# An antibody Fv against a domain of anaphase-promoting complex subunit 2

The target was an anaphase-promoting complex subunit 2 C-terminal domain-containing protein from Protostomia.

Target sequence: MFASQVFWSYILGMLTNLGGLSLDRIHSMLRMFALGGVSEAGECTRQQLRHFLEGKLREGQLICEDDLYKLP

Starting Fv: VH: QVQLVQSGGEVKKPGASVKVSCKASGYIPPINIISWVRQAPGQGLEWMGWIDLGESTTKYAQKVQGRVSMTIDTHTSTANMELRSLRSDDTAVYYCAKLEIFLERFTVPLGIDVWGQGTTVTVSS VL: DVVMTQSPLSLPVTLGQPASISCRSSQSLLHSNGNNYVSWFQQRPGQSPRRLIYKASNRDSGVPDRFSGSGSGTDFTLKISRVEAEDVGVYYCMQNLQYPLTFGGGTKVEIK

Predicted complex (target, then binder):
């Protein structure tokens, strides 16, 4: 089950602290948290993550440059 | 267990460049970020920047922005830090260190857990 | 940037006696999840730093139980309950709540 608010909190933290990250890196980090038992949201697929990030791009909460997602 | 082994010390003149290598060995997790920290003689620790070994992306401390380049050689699992236009106040021990990503609820805190042995760079005329 | 201020700068101690090192941050290091993001490192003479404590109070693996960390918000303390000869060195706090990572100025522990 994809819990968008929980995943957004993690993604915001990643981008705040690490800067720009690729889809694959964000997905890997989310999966690491899920396997470590710290995420209540469960796992997301790569396609679910892509769709979620596209929504954030449309809403202006992200930008994407050279396949790296960044905070505006 | 990750181990970080650095290149040997160097003596340089002002205006020159130095390149410090840091080879990672042992278990390397899927997310591997190398941070660089320096320590001037009798001084504390100063963060210089980091490189994500998986994506080759970098972030540099503002004080050294424009003079530093961090690169990787993925074939040898070696991170490199080059500091150009050296000044006498660049004399320091340079450390590479593994950036730790903590498994935390609702946050992604970053720490430092494993340090290389240090590389002494002396800049003198 | 978050400024980390340590005191004292030098701490001469007698073997077997307690030692206490203070670290103060310019901003709160308490996250809304209840954790304080402060680490403590030991740097023995001629060696690289070694982590002792993370998240203010958690001992790292292999660290003797005579080391303890405490504090919340802006005020943090590292304590050594009974100083041993091997504890000589410089101790640093570091915040890891926000970028960039910043260190305290260090506290040199010496045996009297």
């Amino acid at each position: 089950m994809f819990a968008s608010q929980v995943f957004w909190s993690y993604i915001l933290g990643m981008l705040t602290n690490l800067g720009g990250l690729s889809l694959d890196r964000i997905h890997s980090m989310l999966r690491m948290f899920a396997l470590g038992g710290v995420s209540e949201a469960g796992e997301c697929t790569r396609q679910q993550l892509r769709h979620f990030l596209e929504g954030k791009l449309r809403e202006g909460q992200l930008i994407c440059e050279d396949d790296l997602y960044k905070l505006p | 267990q990750v181990q970080l082994v650095q290149s040997g010390g160097e003596v340089k003149k002002p205006g020159a460049s130095v390149k410090v290598s840091c080879k990672a060995s042992g278990y390397i997790p899927p997310i591997n970020i190398i941070s660089w920290v320096r320590q001037a003689p009798g001084q504390g620790l100063e963060w210089m920047g980091w490189i994500d070994l998986g994506e080759s992306t970098t972030k540099y401390a503002q004080k050294v922005q424009g003079r530093v380049s961090m690169t990787i050689d993925t074939h040898t699992s070696t991170a490199n830090m080059e500091l150009r236009s050296l000044r006498s106040d660049d004399t320091a021990v340079y450390y590479c260190a593994k950036l730790e990503i903590f498994l935390e609820r609702f946050t992604v805190p970053l720490g430092i857990d494993v340090w290389g042995q240090g590389t002494t760079v002396t800049v003198s005329s | 940037d978050v400024v980390m201020t340590q005191s004292p700068l030098s701490l001469p101690v007698t073997l077997g006696q307690p030692a206490s090192i203070s670290c103060r941050s310019s901003q709160s290091l308490l996250h809304s999840n209840g954790n304080n993001y402060v680490s403590w490192f030991q740097q023995r003479p001629g060696q690289s730093p070694r982590r002792l404590i993370y998240k203010a109070s958690n001992r790292d693996s292999g660290v003797p139980d005579r080391f303890s960390g405490s504090g919340s918000g802006t005020d943090f303390t590292l304590k050594i309950s009974r100083v041993e000869a091997e504890d000589v060195g410089v101790y640093y706090c570091m915040q890891n709540l926000q970028y960039p990572l910043t260190f305290g100025g260090g506290t040199k522990v010496e045996i009297k």

The site was mostly helical. It offered hydrophobic side chains, including Tyr10, Met14, Leu18, Met29, Met32 and Phe33, alongside the polar Ser9, Asn17 and Ser22 and the charged Arg25 and Glu40. Residues are numbered sequentially along each chain, not by an antibody scheme.

Nothing here was measured: every structure, and every change in binding, came from a computer model's assessment of the complex. Each mutant was built on the best design so far, called the baseline, and compared with it.

## The heavy-chain loops around target Arg25 and Asn17

The first mutant combined the heavy-chain swaps P30D in CDR-H1 and T107A in CDR-H3. The starting Fv could not be placed reliably on the target, so the contacts of Pro30 and Thr107 were unknown. Predicted binding was stronger, and the pair entered the baseline. Asp30 made a backbone hydrogen bond to target Arg25, while Ala107 grazed target Gly13 and Asn17. An acidic residue may have suited the neighborhood of the arginine, but neither swap was tested alone.

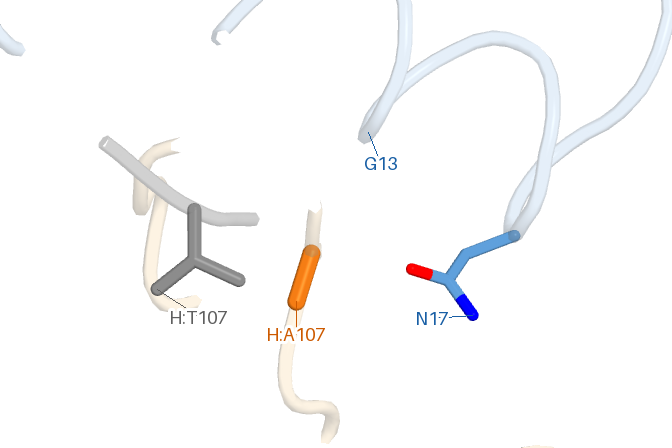
Heavy-chain T107A is shown near target Gly13 and Asn17, with the old side chain gray, the new one orange and target residues blue. Each close-up shows one of several predicted models, with close polar atoms joined by dashes; the text counts only contacts that most of the models share.

Heavy-chain E55R reversed the charge of a CDR-H2 glutamate that hydrogen-bonded to target Ser22 and lay against Arg25. The mutant ranked worse and was dropped. It had no dependable binding geometry, plausibly because the new arginine was repelled by the target's.

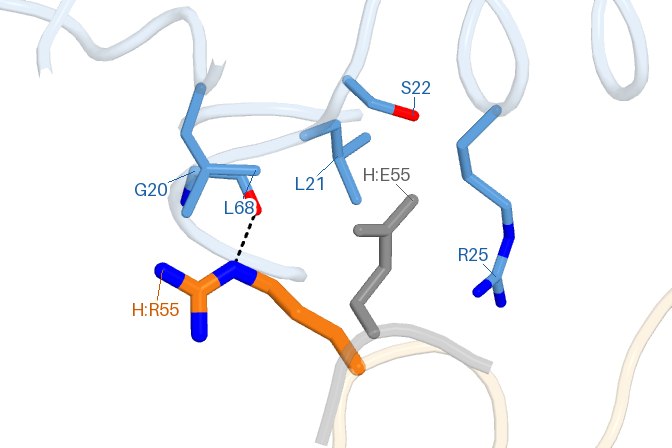
Heavy-chain E55R is shown with target Gly20, Leu21, Ser22, Arg25 and Leu68.

In the same loop, heavy-chain W50T replaced a tryptophan that only brushed target Asn17. Predicted affinity was far lower, so Trp50 stayed. Again the Fv could not be positioned with confidence. The loss of so light a contact hardly explained this, and the large ring may instead have supported the surrounding loops.

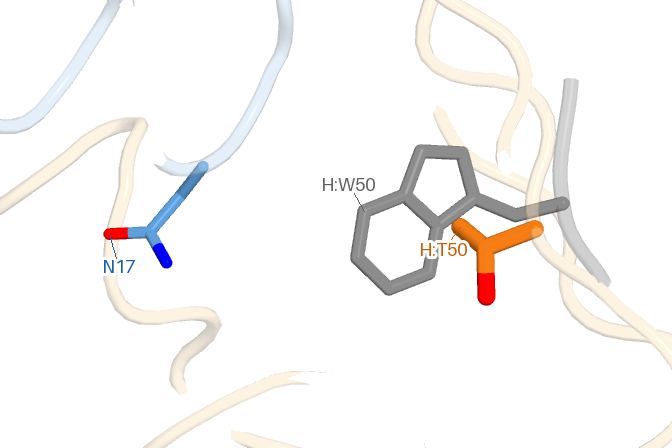
Heavy-chain W50T, laid onto the earlier design's pose, is shown with target Asn17.

The heavy-chain swaps L99N and P109F changed two CDR-H3 residues with no consistent target contact. Together they were expected to help, and both were kept. Asn99 stayed clear of the target, and Phe109 just reached target Asn17. Elsewhere, heavy-chain Glu55 gained a salt bridge to target Arg25, and heavy-chain Val108 settled against target Met29 and Phe33. The pair probably worked by changing how the loop was seated.

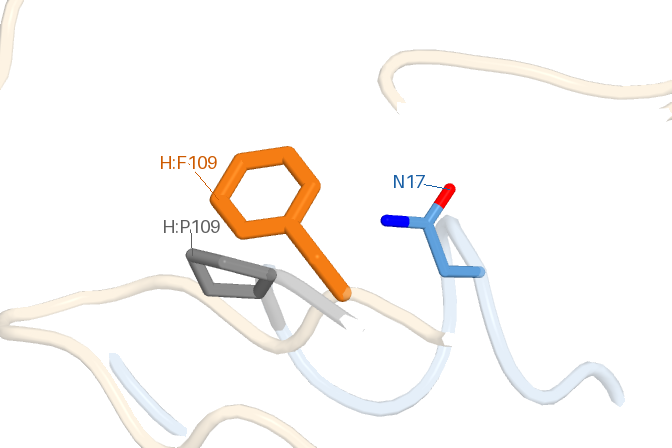
Heavy-chain P109F is shown beside target Asn17.

Heavy-chain D52G removed a CDR-H2 side chain that formed a salt bridge with target Arg25. Predicted binding was about the same, and the baseline kept Asp52. Gly52 made no lasting contact, and the Fv shifted. Heavy-chain Thr57, Ile101 and Leu103 now met target Leu18, Met29 and Tyr10, respectively, while heavy-chain Ile31 left target Arg25 and heavy-chain Glu55 lost its hydrogen bonds to target Ser22. The new packing may have offset the losses.

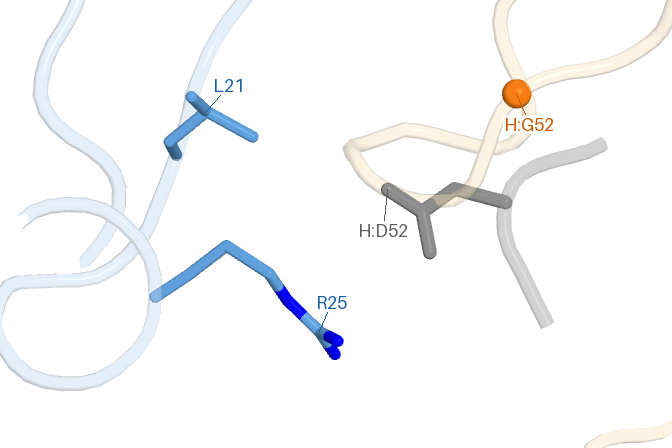
Heavy-chain D52G is shown with target Leu21 and Arg25.

Nearby, heavy-chain S56R replaced a serine that did not engage the target. This mutant ranked better and became the baseline. Arg56 found no steady partner either, and packing was lost between heavy-chain Trp50 and target Leu18 and between light-chain Tyr99 and target Asn17. The contacts did not explain the gain.

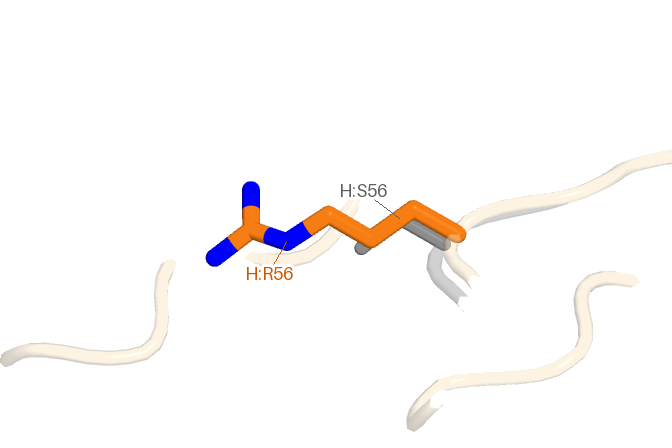
Heavy-chain S56R is shown, with no target residue close enough to draw.

## CDR-H3 and CDR-H2 along the helices

Heavy-chain F109L exchanged the ring that grazed target Asn17 for a smaller, aliphatic side chain. It was predicted to impair binding and was set aside. Leu109 had no steady contact. Heavy-chain Arg105 traded its salt bridge with target Glu40 for contacts with Ser9 and Tyr10, heavy-chain Leu103 replaced Phe106 against target Tyr10, and heavy-chain Val108 left target Phe33. The ring at 109 seemed to help organize CDR-H3.

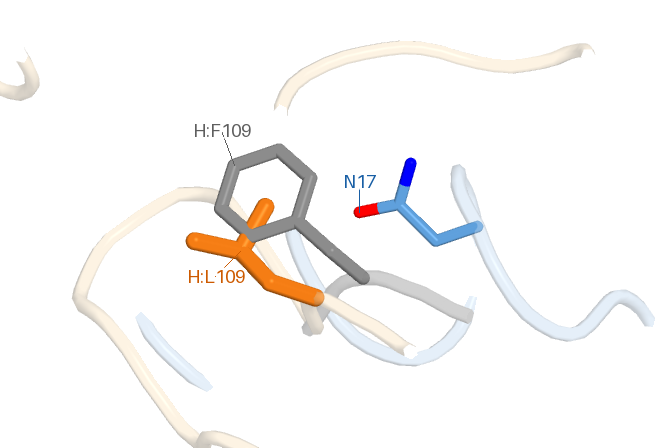
Heavy-chain F109L is shown near target Asn17.

The next mutant paired heavy-chain L103M with F109D. Leu103 had rested on target Met32 and Phe33, and Phe109 had skimmed target Asn17. Predicted binding was much weaker, and neither swap was kept. In a shifted pose, Met103 reached target Tyr10, Met14, Met29, Leu30 and Phe33, while Asp109 held no contact. Heavy-chain Glu55 lost its salt bridge, and heavy-chain Phe106 and Val108 came off target Tyr10 and Leu18, respectively. Removing Phe109 was a likely contributor, given the preceding result, but the methionine's share was unknown.

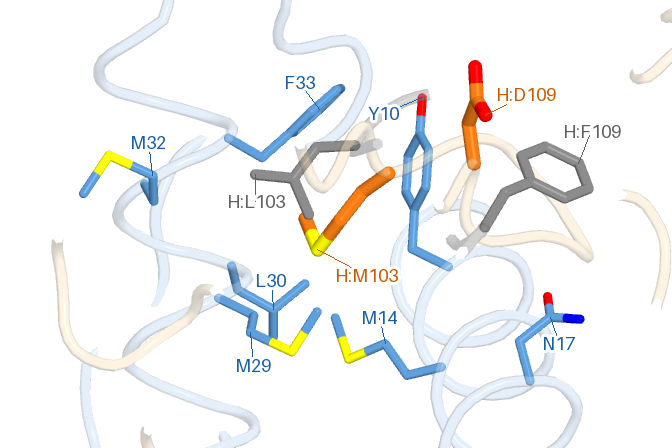
Heavy-chain L103M and F109D are shown with target Tyr10, Met14, Asn17, Met29, Leu30, Met32 and Phe33.

Heavy-chain D52Y put an aromatic ring in place of the aspartate paired with target Arg25. The mutant ranked far worse and was discarded. Tyr52 nevertheless lay against target Leu21 and Arg25 and hydrogen-bonded to the latter, and its neighbors gained packing. Since glycine had been tolerated, loss of the salt bridge alone was an unlikely cause. The ring's bulk may have prevented the adjustment that glycine allowed.

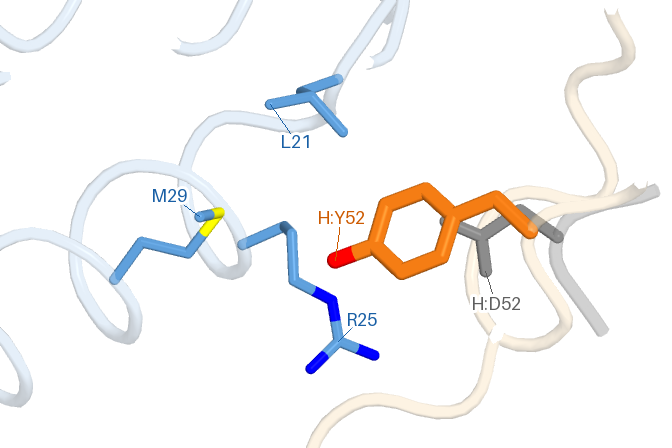
Heavy-chain D52Y is shown with target Leu21, Arg25 and Met29.

## CDR-H1 and the contact at target Tyr10

In CDR-H1, heavy-chain N32L replaced an asparagine with no regular target partner. Predicted affinity was higher, and the swap was carried forward. Leu32 also stayed off the target, but heavy-chain Trp50 regained its contact with target Leu18. Better packing among the antibody's own loops was a possible reason.

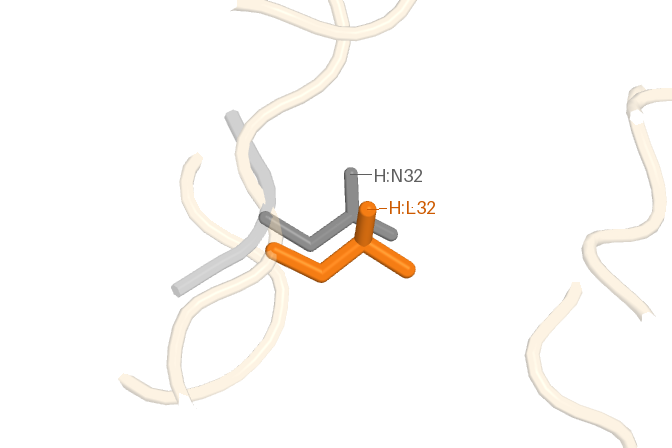
Heavy-chain N32L is shown, with no target residue within drawing distance.

Heavy-chain F106L removed a CDR-H3 ring that lay on target Ser9 and Tyr10. The swap was expected to hurt, and Phe106 remained. Leu106 touched target Ser9 and Leu12 and made a backbone-to-backbone hydrogen bond with Ser9, but left Tyr10 to heavy-chain Arg105. Heavy-chain Ile31 and Val108 also lost target Met32 and Phe33, respectively. Contact between the two aromatic rings may have seated the loop better than the new hydrogen bond could.

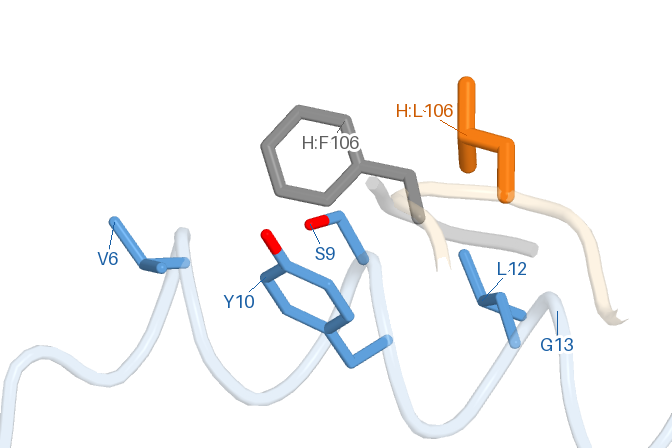
Heavy-chain F106L is shown with target Val6, Ser9, Tyr10, Leu12 and Gly13.

Heavy-chain I31M altered the CDR-H1 residue nestled against target Arg25, Met29 and Met32. The ranking hardly moved, so Ile31 was retained. Met31 touched the same residues, suggesting that either hydrophobic shape could cover this patch.

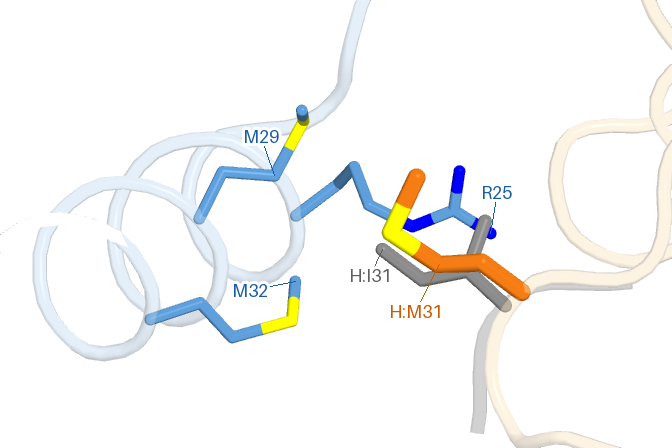
Heavy-chain I31M is shown with target Arg25, Met29 and Met32.

## The base of CDR-H3 and the light chain

Heavy-chain G111A added a methyl group at a CDR-H3 position without steady target contact. It was predicted to improve binding and joined the baseline. Ala111 did not engage the target itself, but light-chain Tyr99 in CDR-L3 gained a hydrogen bond to target Asn17. Alanine restricts the backbone more than glycine does, and may have steadied the loop beside the light chain.

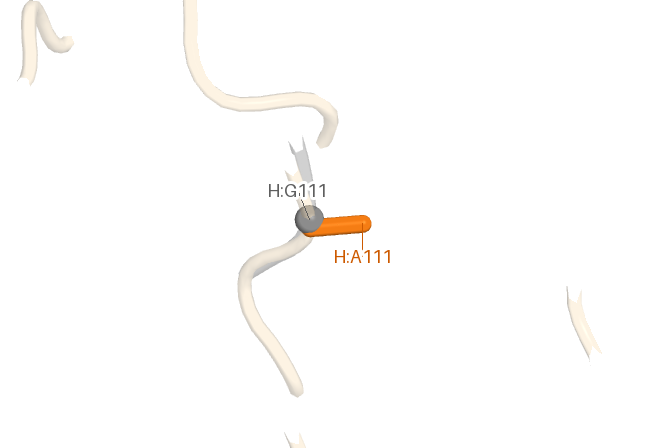
Heavy-chain G111A is shown, with no target residue near enough to include.

Heavy-chain F109L and L110V were then made together. Phe109 had lightly touched target Asn17, and Leu110 had pressed on target Leu18. Predicted affinity fell sharply, and the baseline stood. Leu109 and Val110 only grazed those partners, heavy-chain Ile31 lost target Met32, and light-chain Tyr99 lost its new hydrogen bond. The drop exceeded that for F109L alone, hinting that valine was too short at 110, although the two baselines differed.

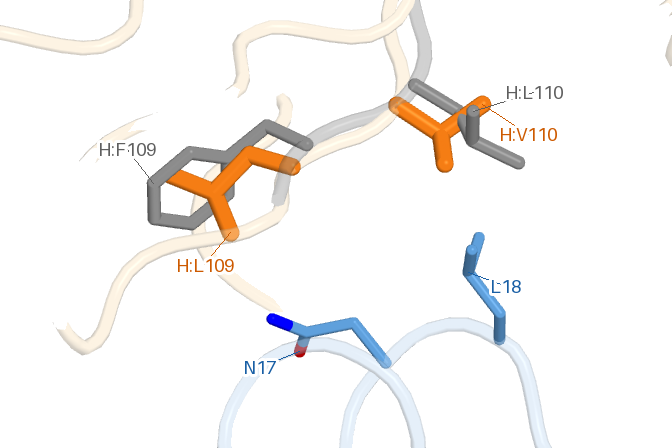
Heavy-chain F109L and L110V are shown with target Asn17 and Leu18.

Light-chain V38L lengthened a CDR-L1 side chain that had no persistent target contact. Predicted binding was essentially unchanged, and the valine stayed. The leucine likewise made no steady contact, which probably explained the indifference.

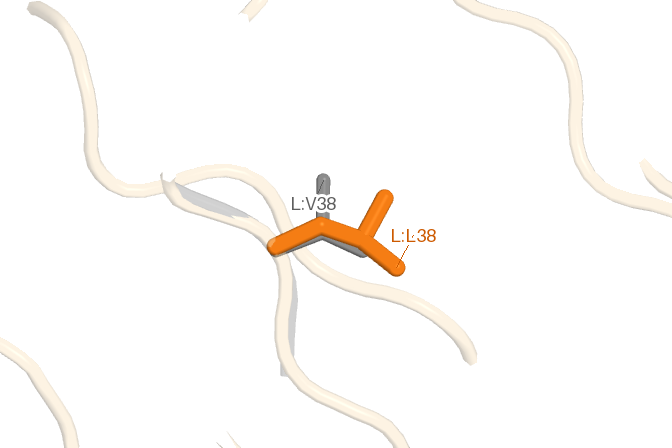
Light-chain V38L is shown, with no target residue close enough to draw.

## The assembled interface

The best design carried heavy-chain P30D, N32L, S56R, L99N, T107A, P109F and G111A, with the light chain unchanged. It ranked far better than the start, and its interface was predicted with confidence.

Final Fv: VH: QVQLVQSGGEVKKPGASVKVSCKASGYIPDILIISWVRQAPGQGLEWMGWIDLGERTTKYAQKVQGRVSMTIDTHTSTANMELRSLRSDDTAVYYCAKNEIFLERFAVFLAIDVWGQGTTVTVSS VL: DVVMTQSPLSLPVTLGQPASISCRSSQSLLHSNGNNYVSWFQQRPGQSPRRLIYKASNRDSGVPDRFSGSGSGTDFTLKISRVEAEDVGVYYCMQNLQYPLTFGGGTKVEIK

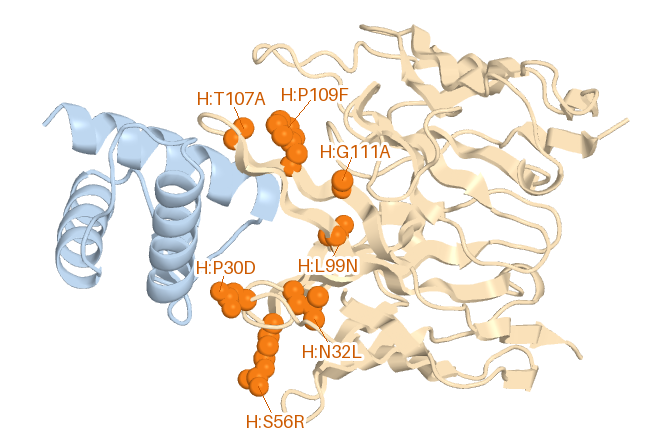
The whole final complex is shown with the target pale blue, the Fv pale orange and the side chains that differ from the start as orange spheres.

The predictions favored a hydrophobic CDR-H3 spread across the target's helices. Heavy-chain Val108 covered target Met14, Leu18, Met29 and Phe33 and made a backbone hydrogen bond to Asn17. Heavy-chain Leu103 covered target Met32 and Phe33. An aromatic ring was preferred at heavy-chain 106, facing target Tyr10, and probably leucine's full reach at heavy-chain 110, facing target Leu18. At heavy-chain 31, isoleucine and methionine served about equally.

The favored polar contacts surrounded this patch. Heavy-chain Asp52 and Glu55 supplied negative charge to target Arg25, with Glu55 also hydrogen-bonding to target Ser22. Heavy-chain Arg105 paired with target Glu40, and light-chain Tyr99 hydrogen-bonded to target Asn17.

Residues with little or no target contact mattered too: in the heavy chain, the predictions favored Trp50, Phe109, Leu32, Arg56 and Ala111. In that chain they disfavored arginine at 55, tyrosine at 52 and loss of the rings at 50, 106 or 109, even where a replacement brought new contacts.